Student: How does a nanobody grip a sheet where greasy aromatic rings lie among acidic side chains? That is the problem posed by this IPExxxVDY family protein from Pasteurellaceae.

The target reads: MKKFVGDINIFLNALGEKQGSNLILKAISIVATDFEVEYFECDNIQHTYFHFFKRGVDFVFSKNNDSEFLESIFFYVNKYNNEYYEYPFLEQLFLELDNKFTQNDLIVKFGKPEAYSDNWIRYSINNKYVHFEFNELKELSQITLFIK

The starting nanobody reads: QVQLVESGGGPVEAGGSLRLSCAASGRVPSTAIMAWFRQAPGKEREFLSVLKWRTGETSIADSVKGRFTMSRDPAKITVYLQMNGLKPEDTAVYYCAARWTYPPGPYSDESIYKDWGQGTQVTVSS

Backbone model:
């Protein structure tokens, strides 16, 4: 698998970091200067969402004891008219793709994915994952970064 | 903890229609996906459809495409399965399932769903 180039590396570096860290603040500054906060509890784990509705981004933190760690970042790239706009900086996120985001484009640029299906492909870097999802028309609809 | 409760099952004649409901007992996060599965007697559980909570986007299994549709009502925190043109082969227990944290994949894999409803019986007579 070839190395990613672009803003993607700033977001990948923020994964697993504690809320308020310089690495997370750097990632937030790329997206927007403000966001809305929501709390959600599932399976006795508390989660904190930073919603960047006008930028098509969610940051999701998981609380472990007294600390919250950035678990995942969602980039919405479909045309949604509910609450979220599309992420506007997709070209800067992956510089070497030159706005070509088909499954074949990704495989040509980055090589064999760690896992795939008919409508998604996923890459792994040091226990961090980059997951690309496609809609029924085979258009990129979402990118998800997560740690695990 | 969010609980899922299915309703709307029951007997129906072949060619008829039913609308199943699955209500969530609490808030559903933006990153959730919700799905319908079914299990006929003596068969493995079968994926039918999935809905992304934030957008309302759905995907329907080929076996029921054109007859079944999935939808949601965010105000009632409920997803629906509209079933038309029902056949005796559709007789099964129908289950609602949810995955709250991302990422799942593939969506048809029942093992990715964390919470399941109790199921509702649909019986289609000839």
């Amino acid at each position: 698998m070839k190395k990613f180039v672009g803003d993607i590396n700033i977001f990948l570096n923020a994964l697993g970091e504690k809320q308020g860290s310089n690495l997370i603040l750097k990632a937030i500054s790329i997206v927007a200067t403000d966001f809305e906060v929501e709390y959600f509890e599932c399976d006795n784990i508390q989660h904190t969402y930073f919603h960047f509705f006008k930028r098509g981004v969610d940051f999701v933190f998981s609380k472990n004891n007294d600390s919250e760690f950035l678990e995942s970042i969602f980039f919405y790239v479909n045309k949604y008219n509910n609450e979220y706009y599309e992420y506007p900086f997709l070209e800067q996120l992956f510089l070497e793709l030159d706005n070509k985001f088909t499954q074949n484009d990704l495989i040509v640029k980055f090589g064999k994915p760690e896992a795939y299906s008919d409508n998604w492909i996923r890459y792994s870097i040091n226990n961090k994952y980059v997951h690309f999802e496609f809609n029924e028309l085979k258009e990129l609809s979402q990118i998800t970064l997560f740690i695990k | 903890q969010v609980q899922l409760v299915e309703s709307g099952g029951g007997p129906v004649e072949a060619g008829g229609s039913l609308r199943l409901s699955c209500a969530a007992s609490g808030r559903v996060p933006s990153t959730a996906i919700m799905a319908w599965f079914r299990q006929a007697p003596g068969k493995e559980r079968e994926f039918l459809s999935v809905l992304k909570w934030r957008t309302g986007e759905t995907s329907i299994a080929d076996s029921v495409k054109g007859r079944f549709t999935m939808s949601r009502d965010p105000a009632k925190i409920t997803v629906y399965l509209q079933m038309n043109g029902l056949k005796p082969e559709d007789t099964a227990v129908y289950y609602c399932a949810a995955r709250w944290t991302y990422p799942p994949g593939p969506y048809s894999d029942e093992s990715i769903y964390k919470d399941w409803g109790q199921g509702t019986q649909v019986t289609v007579s000839s």

Tutor: It has to cover the rings while giving the acids polar partners. The structures here are computed, as is every verdict on whether binding rises, falls or holds. Numbering runs sequentially along each chain, not by an antibody scheme, and swaps are always in the binder.

Student: What happens with R27->F and Y107->E?

Tutor: R27 in CDR1 forms a salt bridge with target E38, and Y107 in CDR3 hydrogen-bonds to target E133. The pair is predicted to impair binding severely. No reliable pose emerges. Facing one acid with another may contribute, but the swaps cannot be separated.

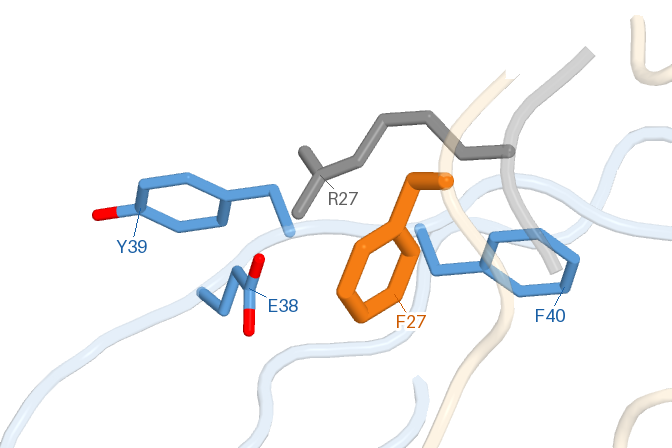
R27->F near target E38, Y39 and F40, with the old side chain gray, the new orange and target residues blue. Throughout, dashed lines are the polar contacts of just the one model drawn; the description keeps to bonds found in a majority of the models.

Student: And P29->F with P106->D?

Tutor: P29 in CDR1 rests against target F40 and Y49, while P106 in CDR3 grazes target W120. This variant is a far poorer predicted binder. Its placement is uncertain, so no contacts explain why.

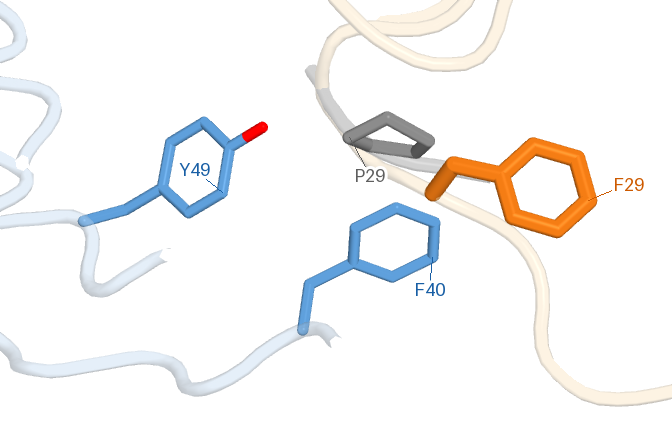
P29->F beside target F40 and Y49.

Student: What about R27->K with T55->S?

Tutor: R27 pairs with target E38, and T55 in CDR2 leans on target Y80. The change is predicted to be neutral, so the starting design stays. S55 keeps its contact, while K27 merely brushes target F40, suggesting the salt bridge is dispensable.

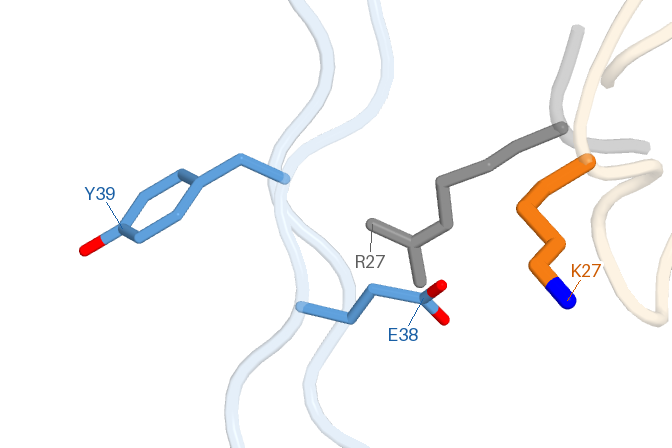
R27->K near target E38 and Y39.

Student: Suppose the only swap is T55->N.

Tutor: That replaces the threonine against target Y80. It is predicted to improve binding and becomes the current lead. N55 touches both Y80 and target N82, and binder P106 settles against target W120. The amide probably suits this polar loop by reaching farther across it.

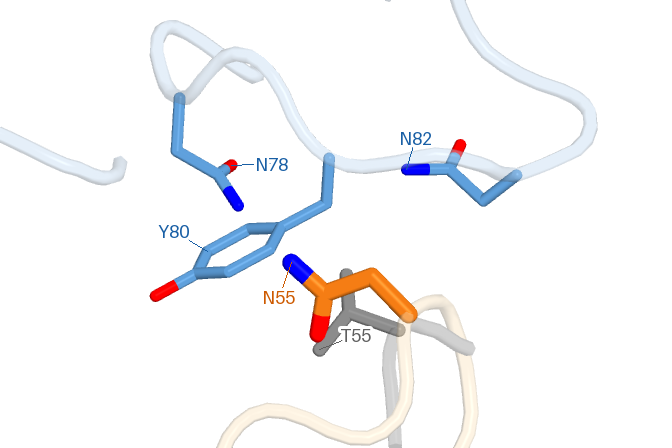
T55->N with target N78, Y80 and N82.

Student: Then N55->P and E57->Y?

Tutor: N55 touches target Y80 and N82, and its CDR2 neighbor E57 now lies against target N135. Together they are predicted to be highly deleterious. The model finds no dependable pose. Proline could distort the loop, or tyrosine crowd it.

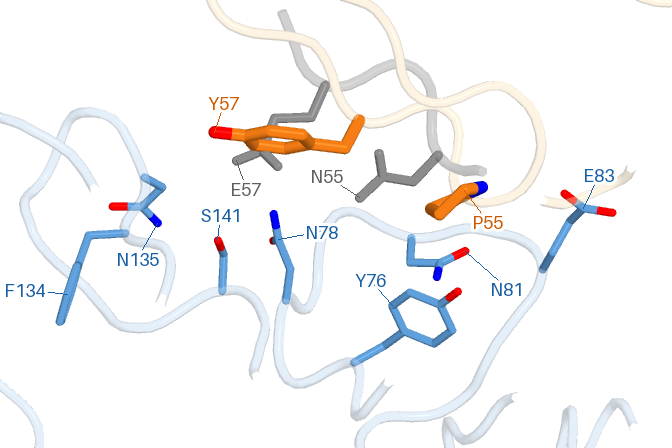
N55->P and E57->Y near target Y76, N78, N81, E83 and N135.

Student: How does S30->R fare?

Tutor: S30 in CDR1 hydrogen-bonds to target D58 and Y84. The swap is predicted to be harmful. Yet R30 forms salt bridges with target E38 and E83 and lies against F53 and Y84. Perhaps these fail to repay the loss of serine's hydrogen bonds.

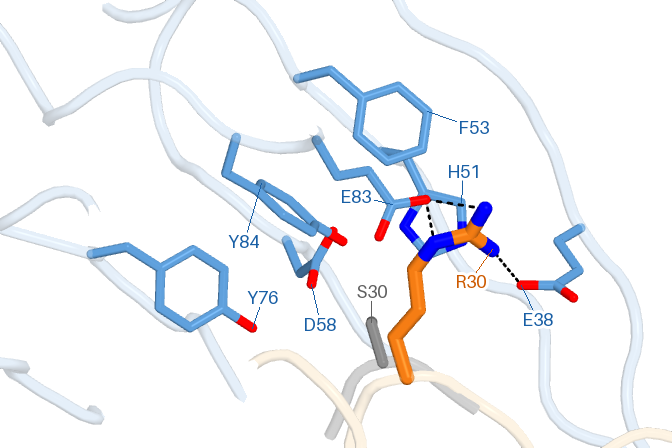
S30->R among target E38, F53, D58, E83 and Y84.

Student: And S30->R together with P106->D?

Tutor: S30 again starts bonded to target D58 and Y84, and P106 rests on target W120. This is a better predicted binder, and both swaps enter the current lead. R30 makes the same contacts as in the previous variant, and D106 stays against W120. The aspartate makes the difference alongside R30, though the contacts don't reveal how.

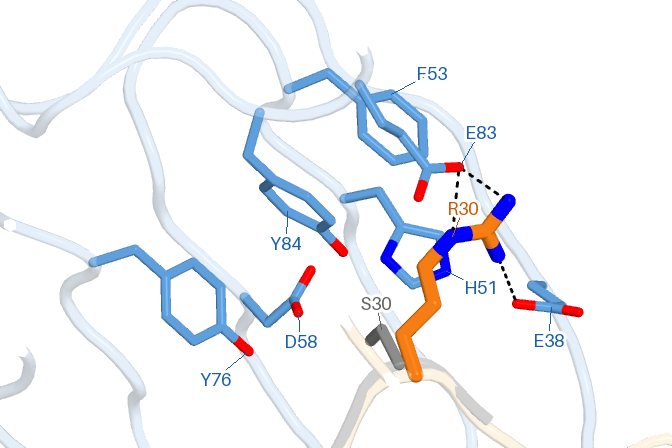
S30->R in the paired variant, near target E38, F53, E83 and Y84.

Student: What of P29->M and P104->Q?

Tutor: P29 sits on target F40 and Y49. P104 in CDR3 covers target H131, T144 and F146, and its backbone bonds to R122. The pair is predicted to impair binding greatly. M29 keeps its partners and adds target E38, while Q104 retains only R122 and F146. Flexible chains may fit less snugly than either proline.

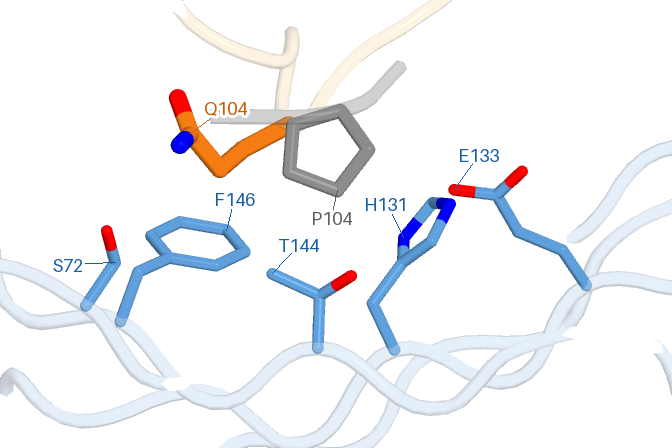
P104->Q near target H131, T144 and F146.

Student: Next, Y102->N with Y107->R?

Tutor: In CDR3, Y102 now just skims target E71, while Y107 lies against target E133 and hydrogen-bonds to it. The outcome is a much poorer predicted binder. N102 finds no stable partner, and R107 forms a salt bridge with E133. Charge pairing apparently cannot make up for removing both rings.

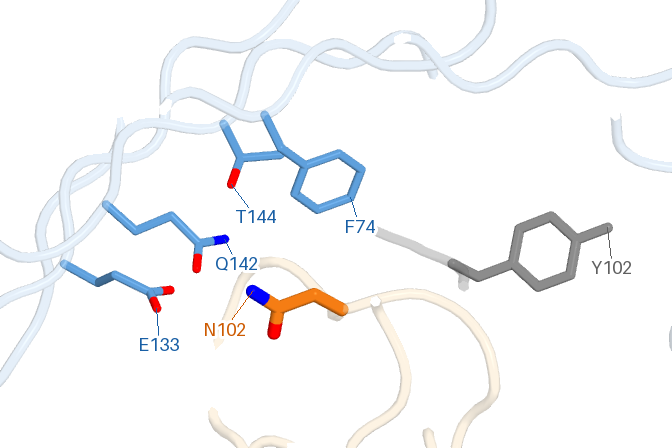
Y102->N near target F74, E133, Q142 and T144, with the old binder overlaid on the new pose.

Student: What do R30->A and P104->Y do?

Tutor: R30 bridges target E38 and E83, and P104 covers target H131, T144 and F146. The combination is predicted to be very harmful. A30 touches only target Y84. Y104 reaches target F146 and K148 but loses the backbone bond to R122. Either loss could be responsible.

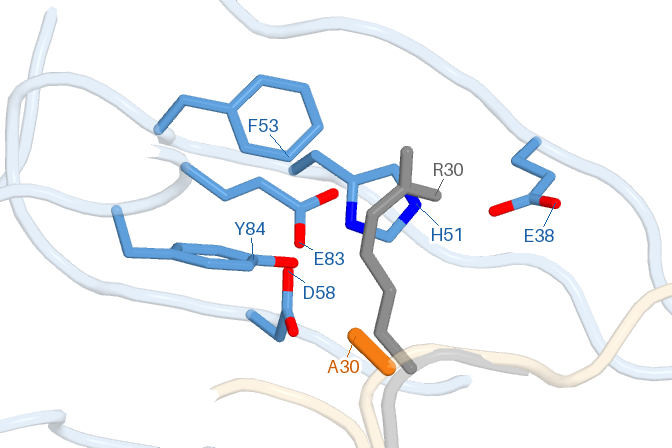
R30->A near target E38, F53, E83 and Y84.

Student: And R27->T with P104->G?

Tutor: R27 binds target E38 and the backbone of Y39, while P104 has the same contacts as before. These swaps are predicted to be beneficial, and both join the current lead. T27 only grazes target F40, and G104 keeps just the backbone bond to target R122. Elsewhere, binder V2, N55 and T101 gain contact with target F40, Y80 and F74, respectively. Smaller residues may let the nanobody seat better, though neither swap earns the credit alone.

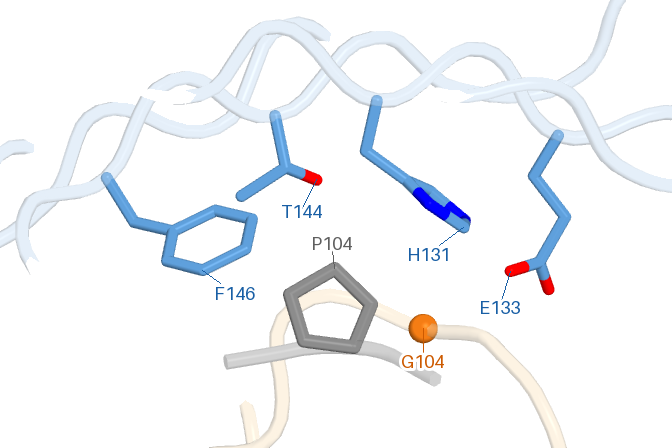
P104->G near target H131, E133, T144 and F146.

Student: How about T27->V and P103->S?

Tutor: T27 skims target F40. P103 in CDR3 lies on target T144 and F146, with a backbone bond to T144. This variant is predicted to be strongly deleterious. V27 makes only glancing contacts, and S103 keeps only F146. Binder G104 and Y107 also lose their hydrogen bonds, so the proline may brace the loop.

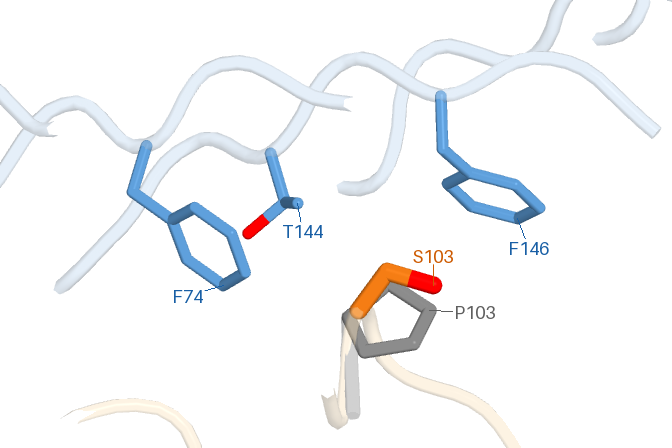
P103->S beside target F74, T144 and F146.

Student: What follows from R54->N and G105->K?

Tutor: R54 in CDR2 stretches along target Y76 and Y84 and hydrogen-bonds to N78. G105 in CDR3 lightly touches target W120, R122, H131 and E133. The pair is predicted to impair binding sharply. N54 only brushes its neighbors, K105 meets target F146, and binder T101 loses target Y49 and F74. Asparagine may be too short, or lysine too bulky.

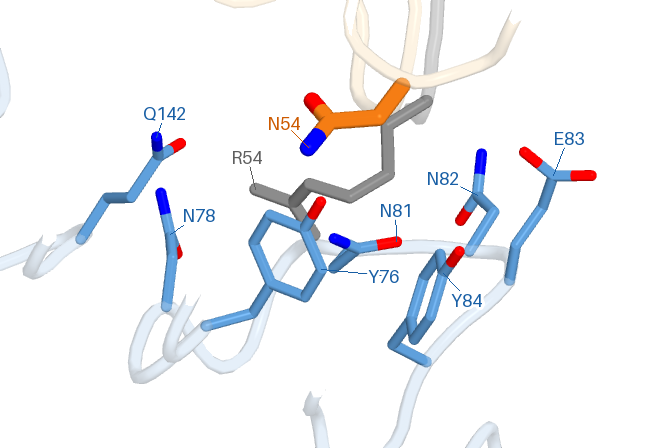
R54->N among target Y76, N78, N81, E83 and Y84.

Student: What about Y107->R by itself?

Tutor: Y107 both rests on target E133 and hydrogen-bonds to it. The swap gives a poorer predicted binder. R107 forms a salt bridge there, but binder N55 and E57 leave target Y80, and P103 eases off target T144. Tyrosine's ring and hydroxyl seem to position the binder better than a charge does.

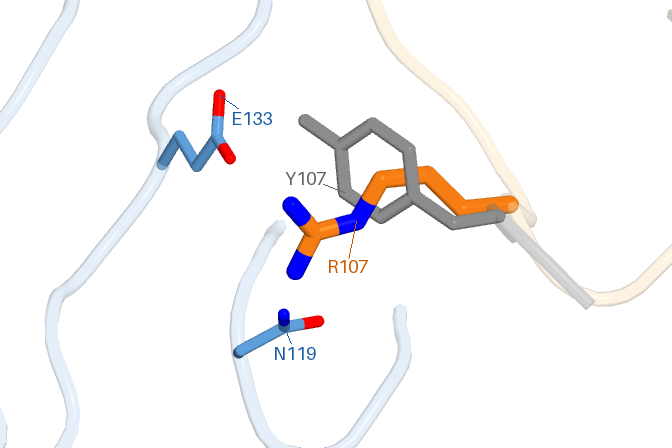
Y107->R near target N119 and E133.

Student: And T27->V with Y102->N?

Tutor: T27 and Y102 make only faint contact, with target F40 and F74 respectively. The variant is predicted to be severely harmful. V27 presses against F40 and N102 against target F146, but binder T101 and P103 lose their hydrogen bonds to target Y49 and T144. Y102 may support the loop's shape, although valine could also be at fault.

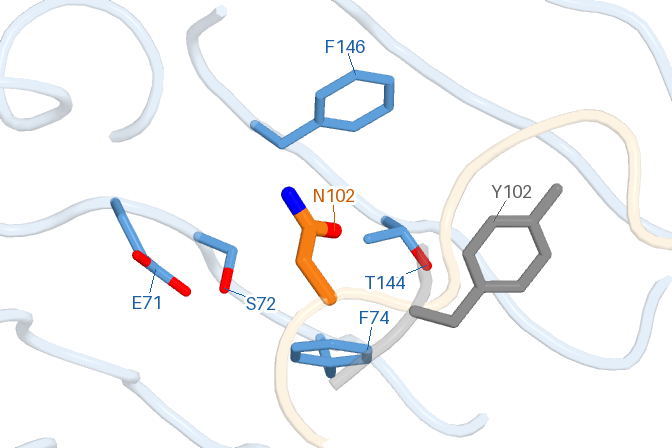
Y102->N near target E71, F74, T144 and F146.

Student: What does R30->D do?

Tutor: R30 pairs with target E38 and E83 and lies against F53 and Y84. The swap is predicted to impair binding drastically. D30 hydrogen-bonds to target H51 and Y84 but sits close to D58, and binder Y107 loses target E133. Repulsion in this acidic patch, on top of the lost salt bridges, is the likely cause.

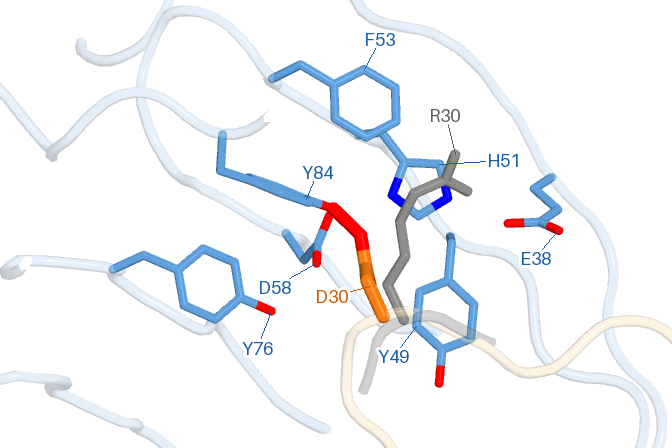
R30->D among target E38, H51, F53, D58 and Y84.

Student: Which design comes out best?

Tutor: The one carrying R27->T, S30->R, T55->N, P104->G and P106->D. It is a far better predicted binder than the start, with a confidently modelled interface.

Its sequence is: QVQLVESGGGPVEAGGSLRLSCAASGTVPRTAIMAWFRQAPGKEREFLSVLKWRNGETSIADSVKGRFTMSRDPAKITVYLQMNGLKPEDTAVYYCAARWTYPGGDYSDESIYKDWGQGTQVTVSS

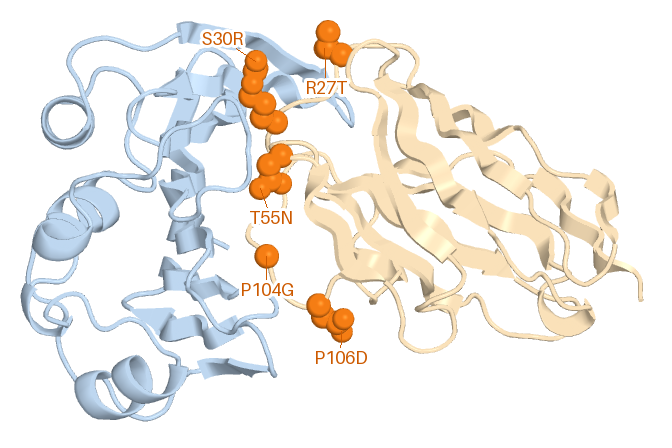
The final complex, with the target pale blue, the binder pale orange and changed side chains as orange spheres.

Student: So what does this target want from a binder?

Tutor: The predictions favor covering its rings with binder P29, T31, W100 and T101 over target F40, Y49 and F74, and with long R54 along target Y76 and Y84. Asparagine suits binder position 55, beside target Y80 and N82. In CDR3, they favor P103 and tiny G104, whose backbones bond to target T144 and R122.

The acids need individual treatment. Binder R30 serves target E38 and E83, but beats serine only when D106 accompanies it. Target E133 takes a salt bridge from binder K52, yet prefers tyrosine to arginine at 107.

The predictions argue against an acid at binder position 30 and, less firmly because those swaps come in pairs, against replacing P29, R54, Y102 or P103, or enlarging 104 or 105. A new salt bridge is no guarantee of better predicted binding.